Designing a minibinder against a bacterial NIL domain

A phenylalanine on one of the target's strands lay among leucine and valine side chains, forming a hydrophobic patch near an accessible strand edge. The target was a bacterial NIL domain-containing protein, and its partner a 75-residue minibinder. All structures and binding effects here were computed, not measured.

Target sequence: MKTRLFLTFDKPSLDSPILSTLTSQFGLVFNIYGATVNEEVQFVALEIEGDEGAIRAAISYLQQRGVQVELRDS

Starting binder: MREYTNYFRVDSDDPKEILETAKFIISLLSPNASELIEKLDEYFEENPEKAESDGVSVRYDKDSGIVRLILYVDD

Structure prediction before any mutation:
């Protein structure tokens, strides 16, 4: 299953490699296809592929870490 | 050692914003991002279209707006 996500980070000081965790902990393949980072916004356009249950768990993980997640598959 | 290679679009032509975007992406991928980011600042100031050091390579293509990021991470 492939899912496109728009991620918005409200905190500029993350010391954790959040996205590498998607592979190591959830077994998901990901691709960053767009990003905008400036004084007002930290935004990443991400595509992930893997098990639907793992994708759902990863979204919950991102939200628990303070990341705003928006699904972009129509 | 693992290699991350990503091609992503940055909606900006400001070299400082492009660099800040690349640095943020590195911090999301690497546990030792601060060391890699510091090296990147030195190279990018001299060559804003291309920066390369041990463990990180950033190239920006102004015609396409795409950044190529290559990152080597120790296991």
């Amino acid at each position: 299953m492939k899912t496109r996500l728009f991620l918005t980070f409200d905190k500029p000081s993350l010391d954790s490699p959040i996205l590498s965790t998607l592979t190591s902990q959830f077994g998901l393949v990901f691709n960053i296809y767009g990003a905008t980072v400036n004084e007002e916004v930290q935004f990443v356009a991400l595509e992930i592929e893997g098990d639907e249950g793992a994708i759902r768990a990863a979204i919950s993980y991102l939200q628990q870490r303070g990341v705003q997640v928006e699904l972009r598959d129509s | 050692m693992r290699e991350y290679t990503n091609y992503f679009r940055v909606d900006s032509d400001d070299p400082k914003e492009i660099l800040e975007t690349a640095k943020f992406i590195i911090s999301l991928l690497s546990p030792n991002a601060s060391e890699l980011i510091e090296k990147l600042d030195e190279y990018f100031e001299e060559n804003p279209e291309k920066a390369e050091s041990d463990g990180v390579s950033v190239r920006y293509d102004k015609d396409s707006g795409i950044v190529r990021l290559i990152l080597y991470v120790d296991d």

The binder's first strand paired with the target's backbone at Tyr33 and Ala35, while its first helix covered that phenylalanine, target Phe9. Each variant was made from the incumbent, the best design so far, and compared with it.

For E20V+L28F+L29Q, expected binding was far weaker than the starting design's. Binder Leu28 had rested against target Phe9 and Leu19, and binder Leu29 against target Phe30. Added bulk and polarity may have spoiled this hydrophobic fit, but no reliable complex emerged to show how.

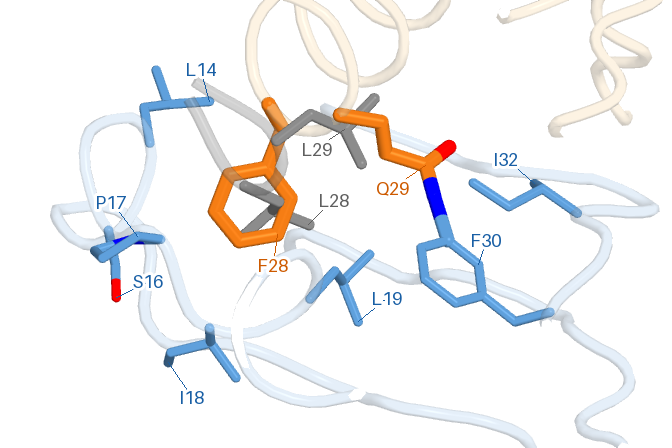
L28F and L29Q near target Leu19 and Phe30, with old side chains gray, new ones orange and target residues blue. Each close-up shows one of several predicted models, with close polar atoms joined by dashes; the text goes by what most predictions agree on, which may be fewer bonds.

With R9D+E20T+F24L, predicted binding was diminished. The binder could not be placed with confidence. Its Phe24 had reached target Phe9, Val37, Gln42 and Val44, a space leucine might underfill, though either other replacement could have contributed.

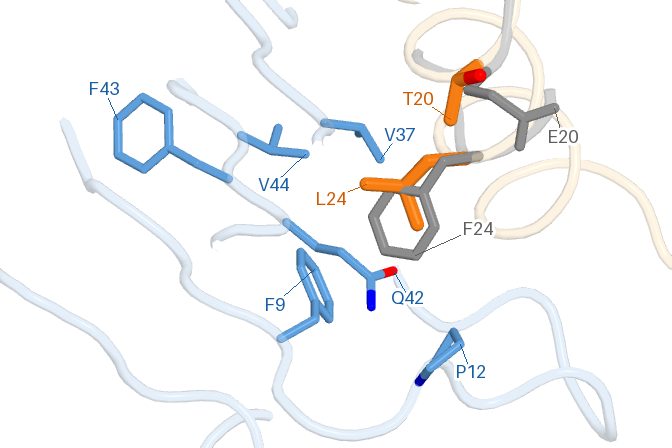
F24L and E20T near target Phe9, Val37 and Gln42.

Under Y7W+F24Y+S27N, the interaction was predicted to be disfavoured. Binder Tyr24 gained target Pro12 and a hydrogen bond to target Lys11's backbone, but lost Val44. The other replacements stayed peripheral. A hydroxyl may have suited this greasy patch poorly, even with a bonding partner.

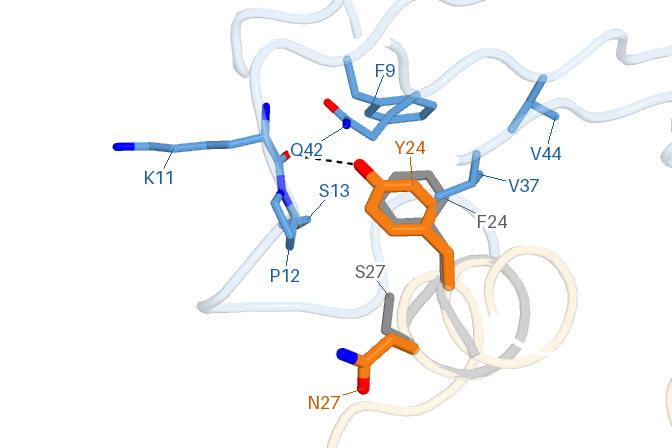
F24Y and S27N near target Phe9, Lys11 and Pro12.

The modelled complex suggested that E20M left binding about unchanged. In the first helix, binder Glu20 had grazed target Val37. Methionine reached target Asn38 and Glu39, while binder Ile25 lost target Ala35, perhaps offsetting the gain. It was not kept.

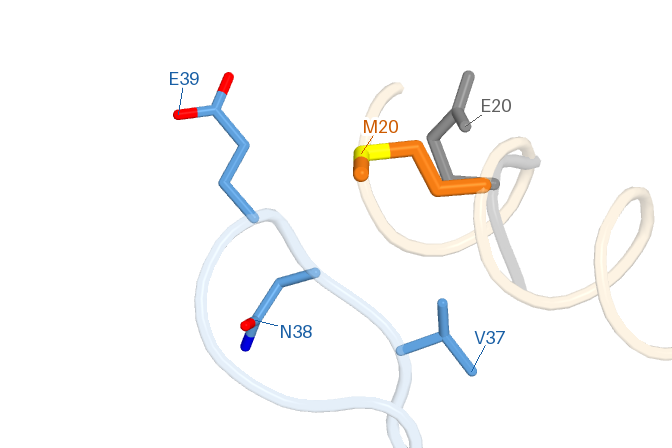
E20M near target Val37, Asn38 and Glu39.

For L29G+P31L, much weaker binding was expected. No dependable pose remained. Glycine removed the side chain that met target Phe30, and both replacements may have made the binder's helix end and adjoining loop too flexible.

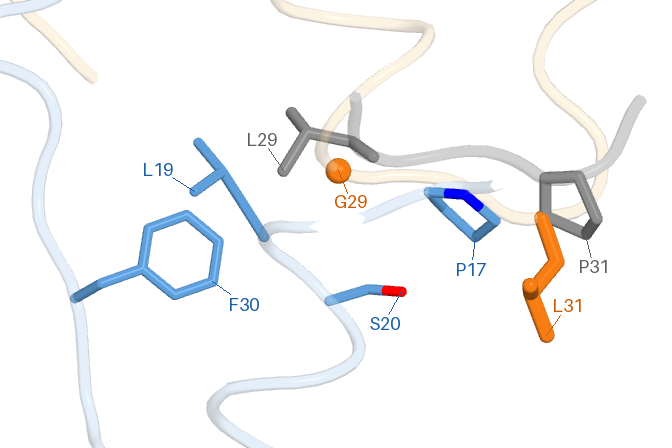
L29G and P31L near target Pro17 and Phe30.

With R9K+A33P+Y43A, computed binding was enhanced, and this became the incumbent. Binder Lys9 kept arginine's backbone hydrogen bonds to target Tyr33 and Ala35, while the other replacements, in the second helix, made no steady target contact. Binder Leu29 gained a backbone hydrogen bond to target Ser20, binder Asn6 traded its hydrogen bond to target Ile32 for packing, and binder Ile25 lost target Ala35. The binder may have settled differently, but no single replacement could be credited.

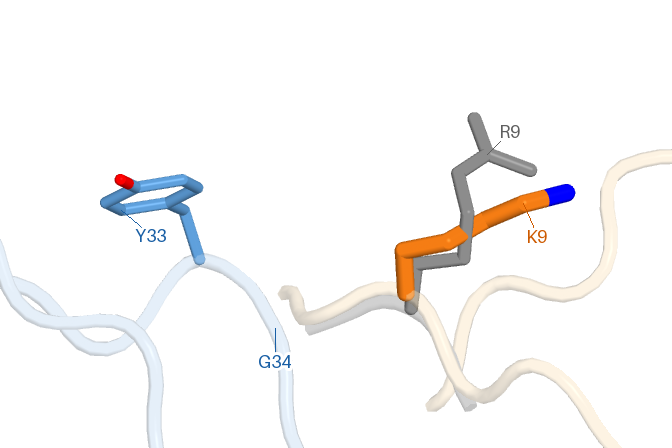
R9K near target Tyr33 and Gly34.

Under T21Q, the predicted interaction was strongly disfavoured. From the first helix, binder Thr21 had nestled against target Ala35 and Val37 and hydrogen-bonded to Val37's backbone. Glutamine kept only the Val37 packing. Binder Lys9 also lost its strand pairing, and binder Phe8 lost target Ile32, suggesting that the longer side chain pushed the strands apart.

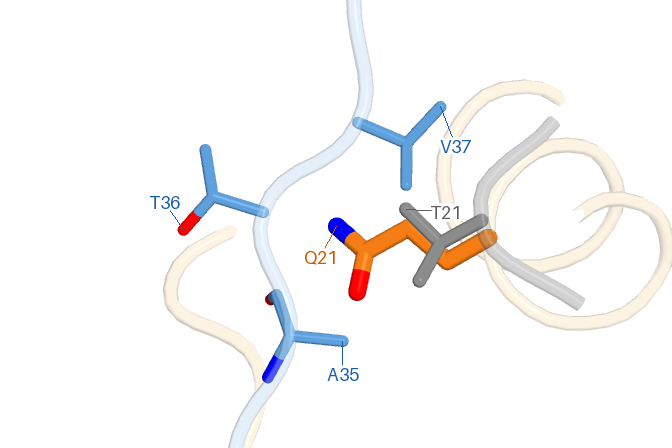
T21Q near target Ala35, Thr36 and Val37.

Modelling suggested that E20M, tried on the new incumbent, left binding much the same. Methionine again met target Asn38 and Glu39, but binder Glu17 lost a hydrogen bond to Asn38. The incumbent stayed.

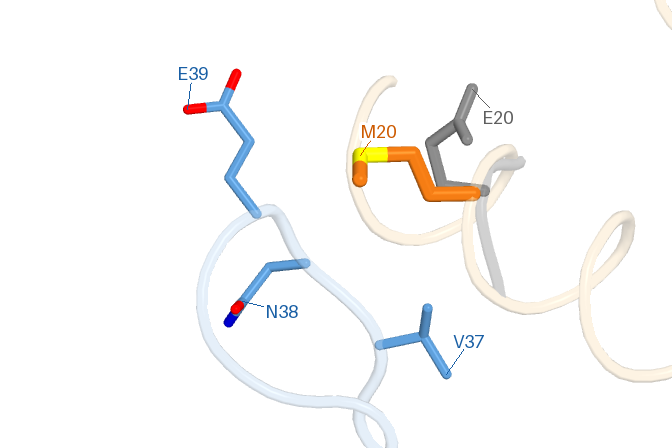
E20M beside target Asn38 and Glu39.

For N6S+F8Q+V10F, expected binding was far weaker. Binder Phe8 had lain along target Ile32 through Ala35, whereas glutamine retained only Ala35. The strand pairing vanished, although binder Ser6 hydrogen-bonded to target Ile32. The ring plausibly had braced the paired strands and sheltered them from water, but its effect was not isolated.

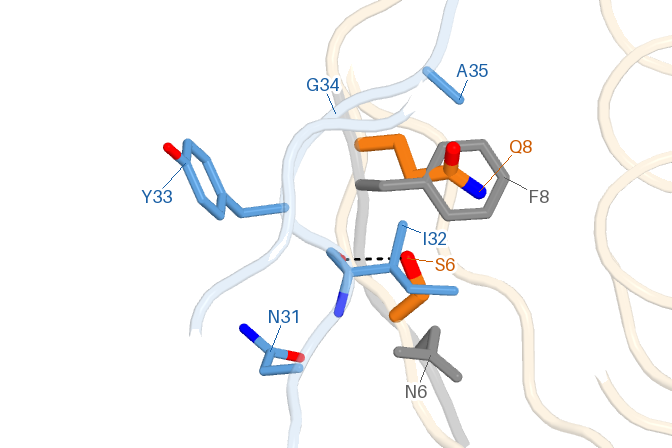
F8Q and N6S near target Ile32 through Ala35.

With S53A, predicted binding appeared unaffected. Neither side chain, on the binder's second strand, made lasting contact with the target, and the replacement was dropped.

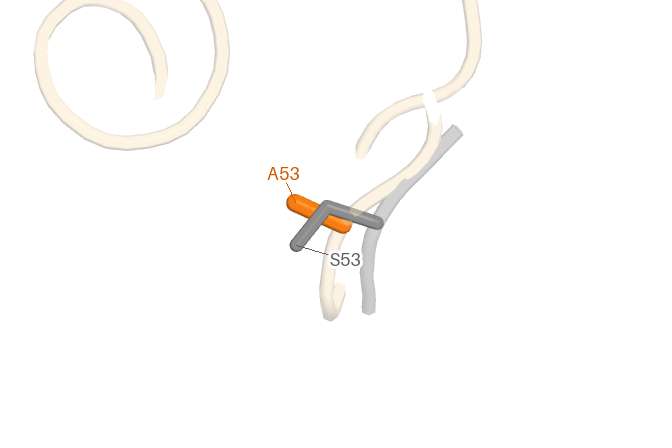
S53A, with no target residue close enough to draw.

Under K9I+L28R, the modelled interaction was disfavoured. Binder Ile9 preserved the strand pairing. Binder Arg28 lay against target Ile18 and Leu19, but lost Phe9 and the backbone bond to Ile18, and binder Pro31 left target Pro17. A charged group was probably a poor substitute for leucine in this nonpolar spot.

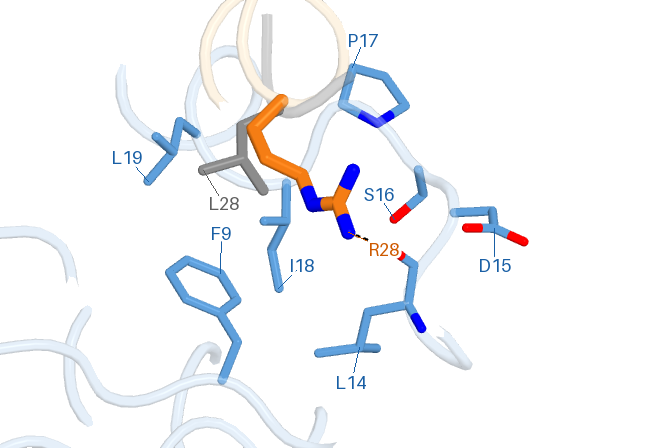
L28R near target Phe9, Ile18 and Leu19.

The computation suggested that K9V+E17D+L29K loosened binding greatly. Binder Glu17 had hydrogen-bonded to target Asn38, and binder Leu29 had covered target Phe30. Shortening one and charging the other could both have hurt, but there was no trustworthy complex to inspect.

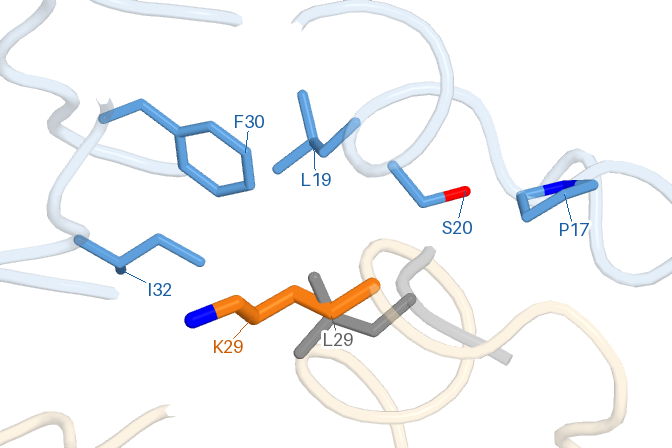
L29K near target Ser20 and Phe30.

For E20L, expected binding was on par with the incumbent's, so it was not retained. Leucine only brushed target Val37 and Asn38, and a new hydrogen bond from binder Asp11 to target Thr36 brought no clear benefit.

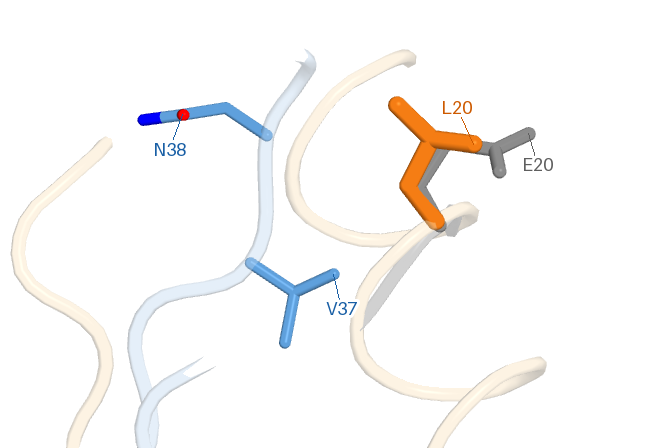
E20L near target Val37 and Asn38.

With Y7L+E20K+L29A, predicted binding was sharply diminished. Binder Ala29 still touched target Phe30 but lost the bond to Ser20, and binder Lys9 came unpaired from the target strand. New contacts, including binder Lys20 against target Val37, did not compensate. Alanine may have been too small to seat the helix, though the blame could not be divided.

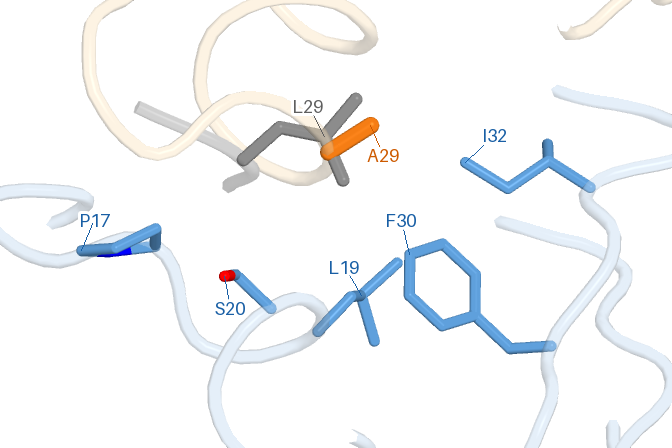
L29A near target Ser20 and Phe30.

Under F8Q+T21M+P31M, the computed interaction was heavily disfavoured. Binder Gln8 merely skimmed the target strand, binder Met21 lacked threonine's hydrogen bond to target Val37, and the strand pairing disappeared. Binder Met31 kept contact with target Pro17. The losses echoed earlier variants at binder positions 8 and 21.

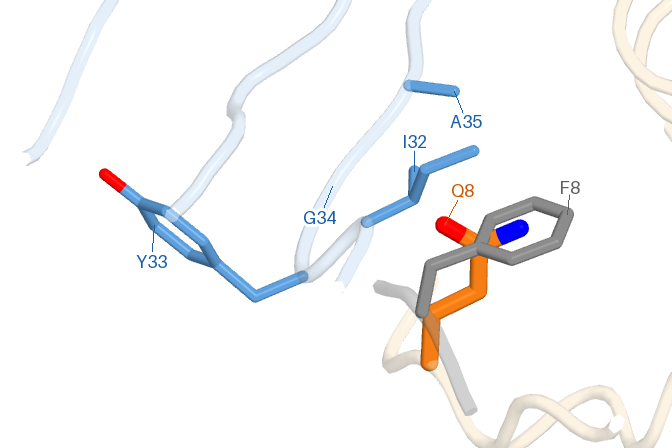
F8Q near target Ile32 through Ala35.

The modelled complex suggested that Y7R+D11S tightened binding, and both were carried forward. In the loop after the first strand, binder Ser11 hydrogen-bonded to target Thr36, which aspartate had only grazed, while binder Arg7 remained peripheral. Binder Phe24 gained target Pro12 and binder Leu28 gained target Leu14, though binder Asn6 lost target Ile32. The small hydroxyl may have suited Thr36, but neither replacement was tested alone.

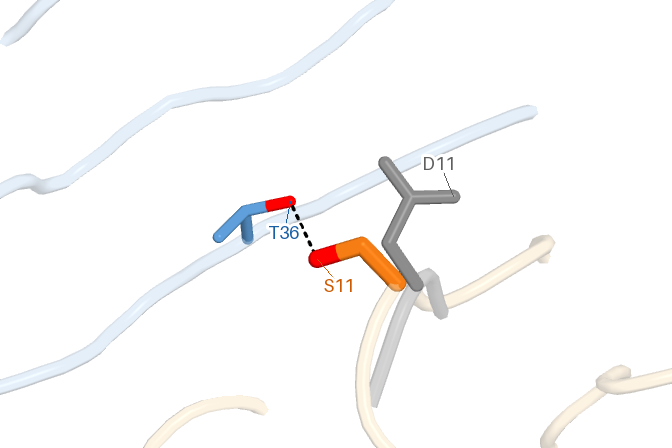
D11S near target Thr36.

For S30D, stronger binding was expected, and it became the incumbent. In the loop after the binder's first helix, serine and aspartate alike scarcely reached target Pro17, so the contacts did not explain the gain.

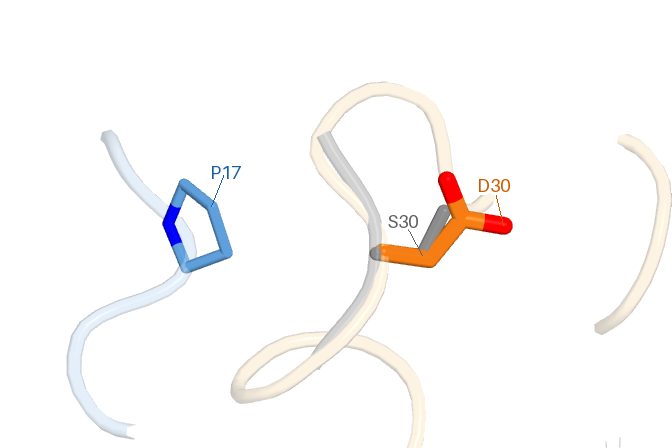
S30D near target Pro17.

The best design combined Y7R+R9K+D11S+S30D+A33P+Y43A. It had a confidently modelled interface and was predicted to bind far better than the start.

Final binder: MREYTNRFKVSSDDPKEILETAKFIISLLDPNPSELIEKLDEAFEENPEKAESDGVSVRYDKDSGIVRLILYVDD

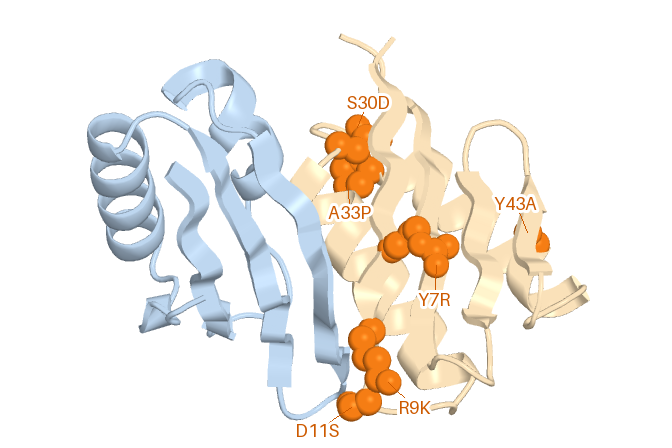
The final complex, with the target pale blue, the binder pale orange and side chains differing from the start as orange spheres.

The predictions favoured a binder that paired its backbone at position 9 with target Tyr33 and Ala35, supported by an aromatic Phe8 and a short, hydrogen-bonding Thr21. Along the helix they favoured hydrophobic side chains: binder Phe24 and Leu28 around target Phe9, and binder Leu29 against target Phe30. In the binder's loops, Asp30 helped on its own and Ser11 belonged to a favoured pair, while methionine or leucine at helix position 20 added nothing. The replacements to avoid, mostly judged in combinations, were glutamine at binder position 8, long side chains at 21, leucine or tyrosine at 24, bulkier or charged residues at 28, and small or polar ones at 29.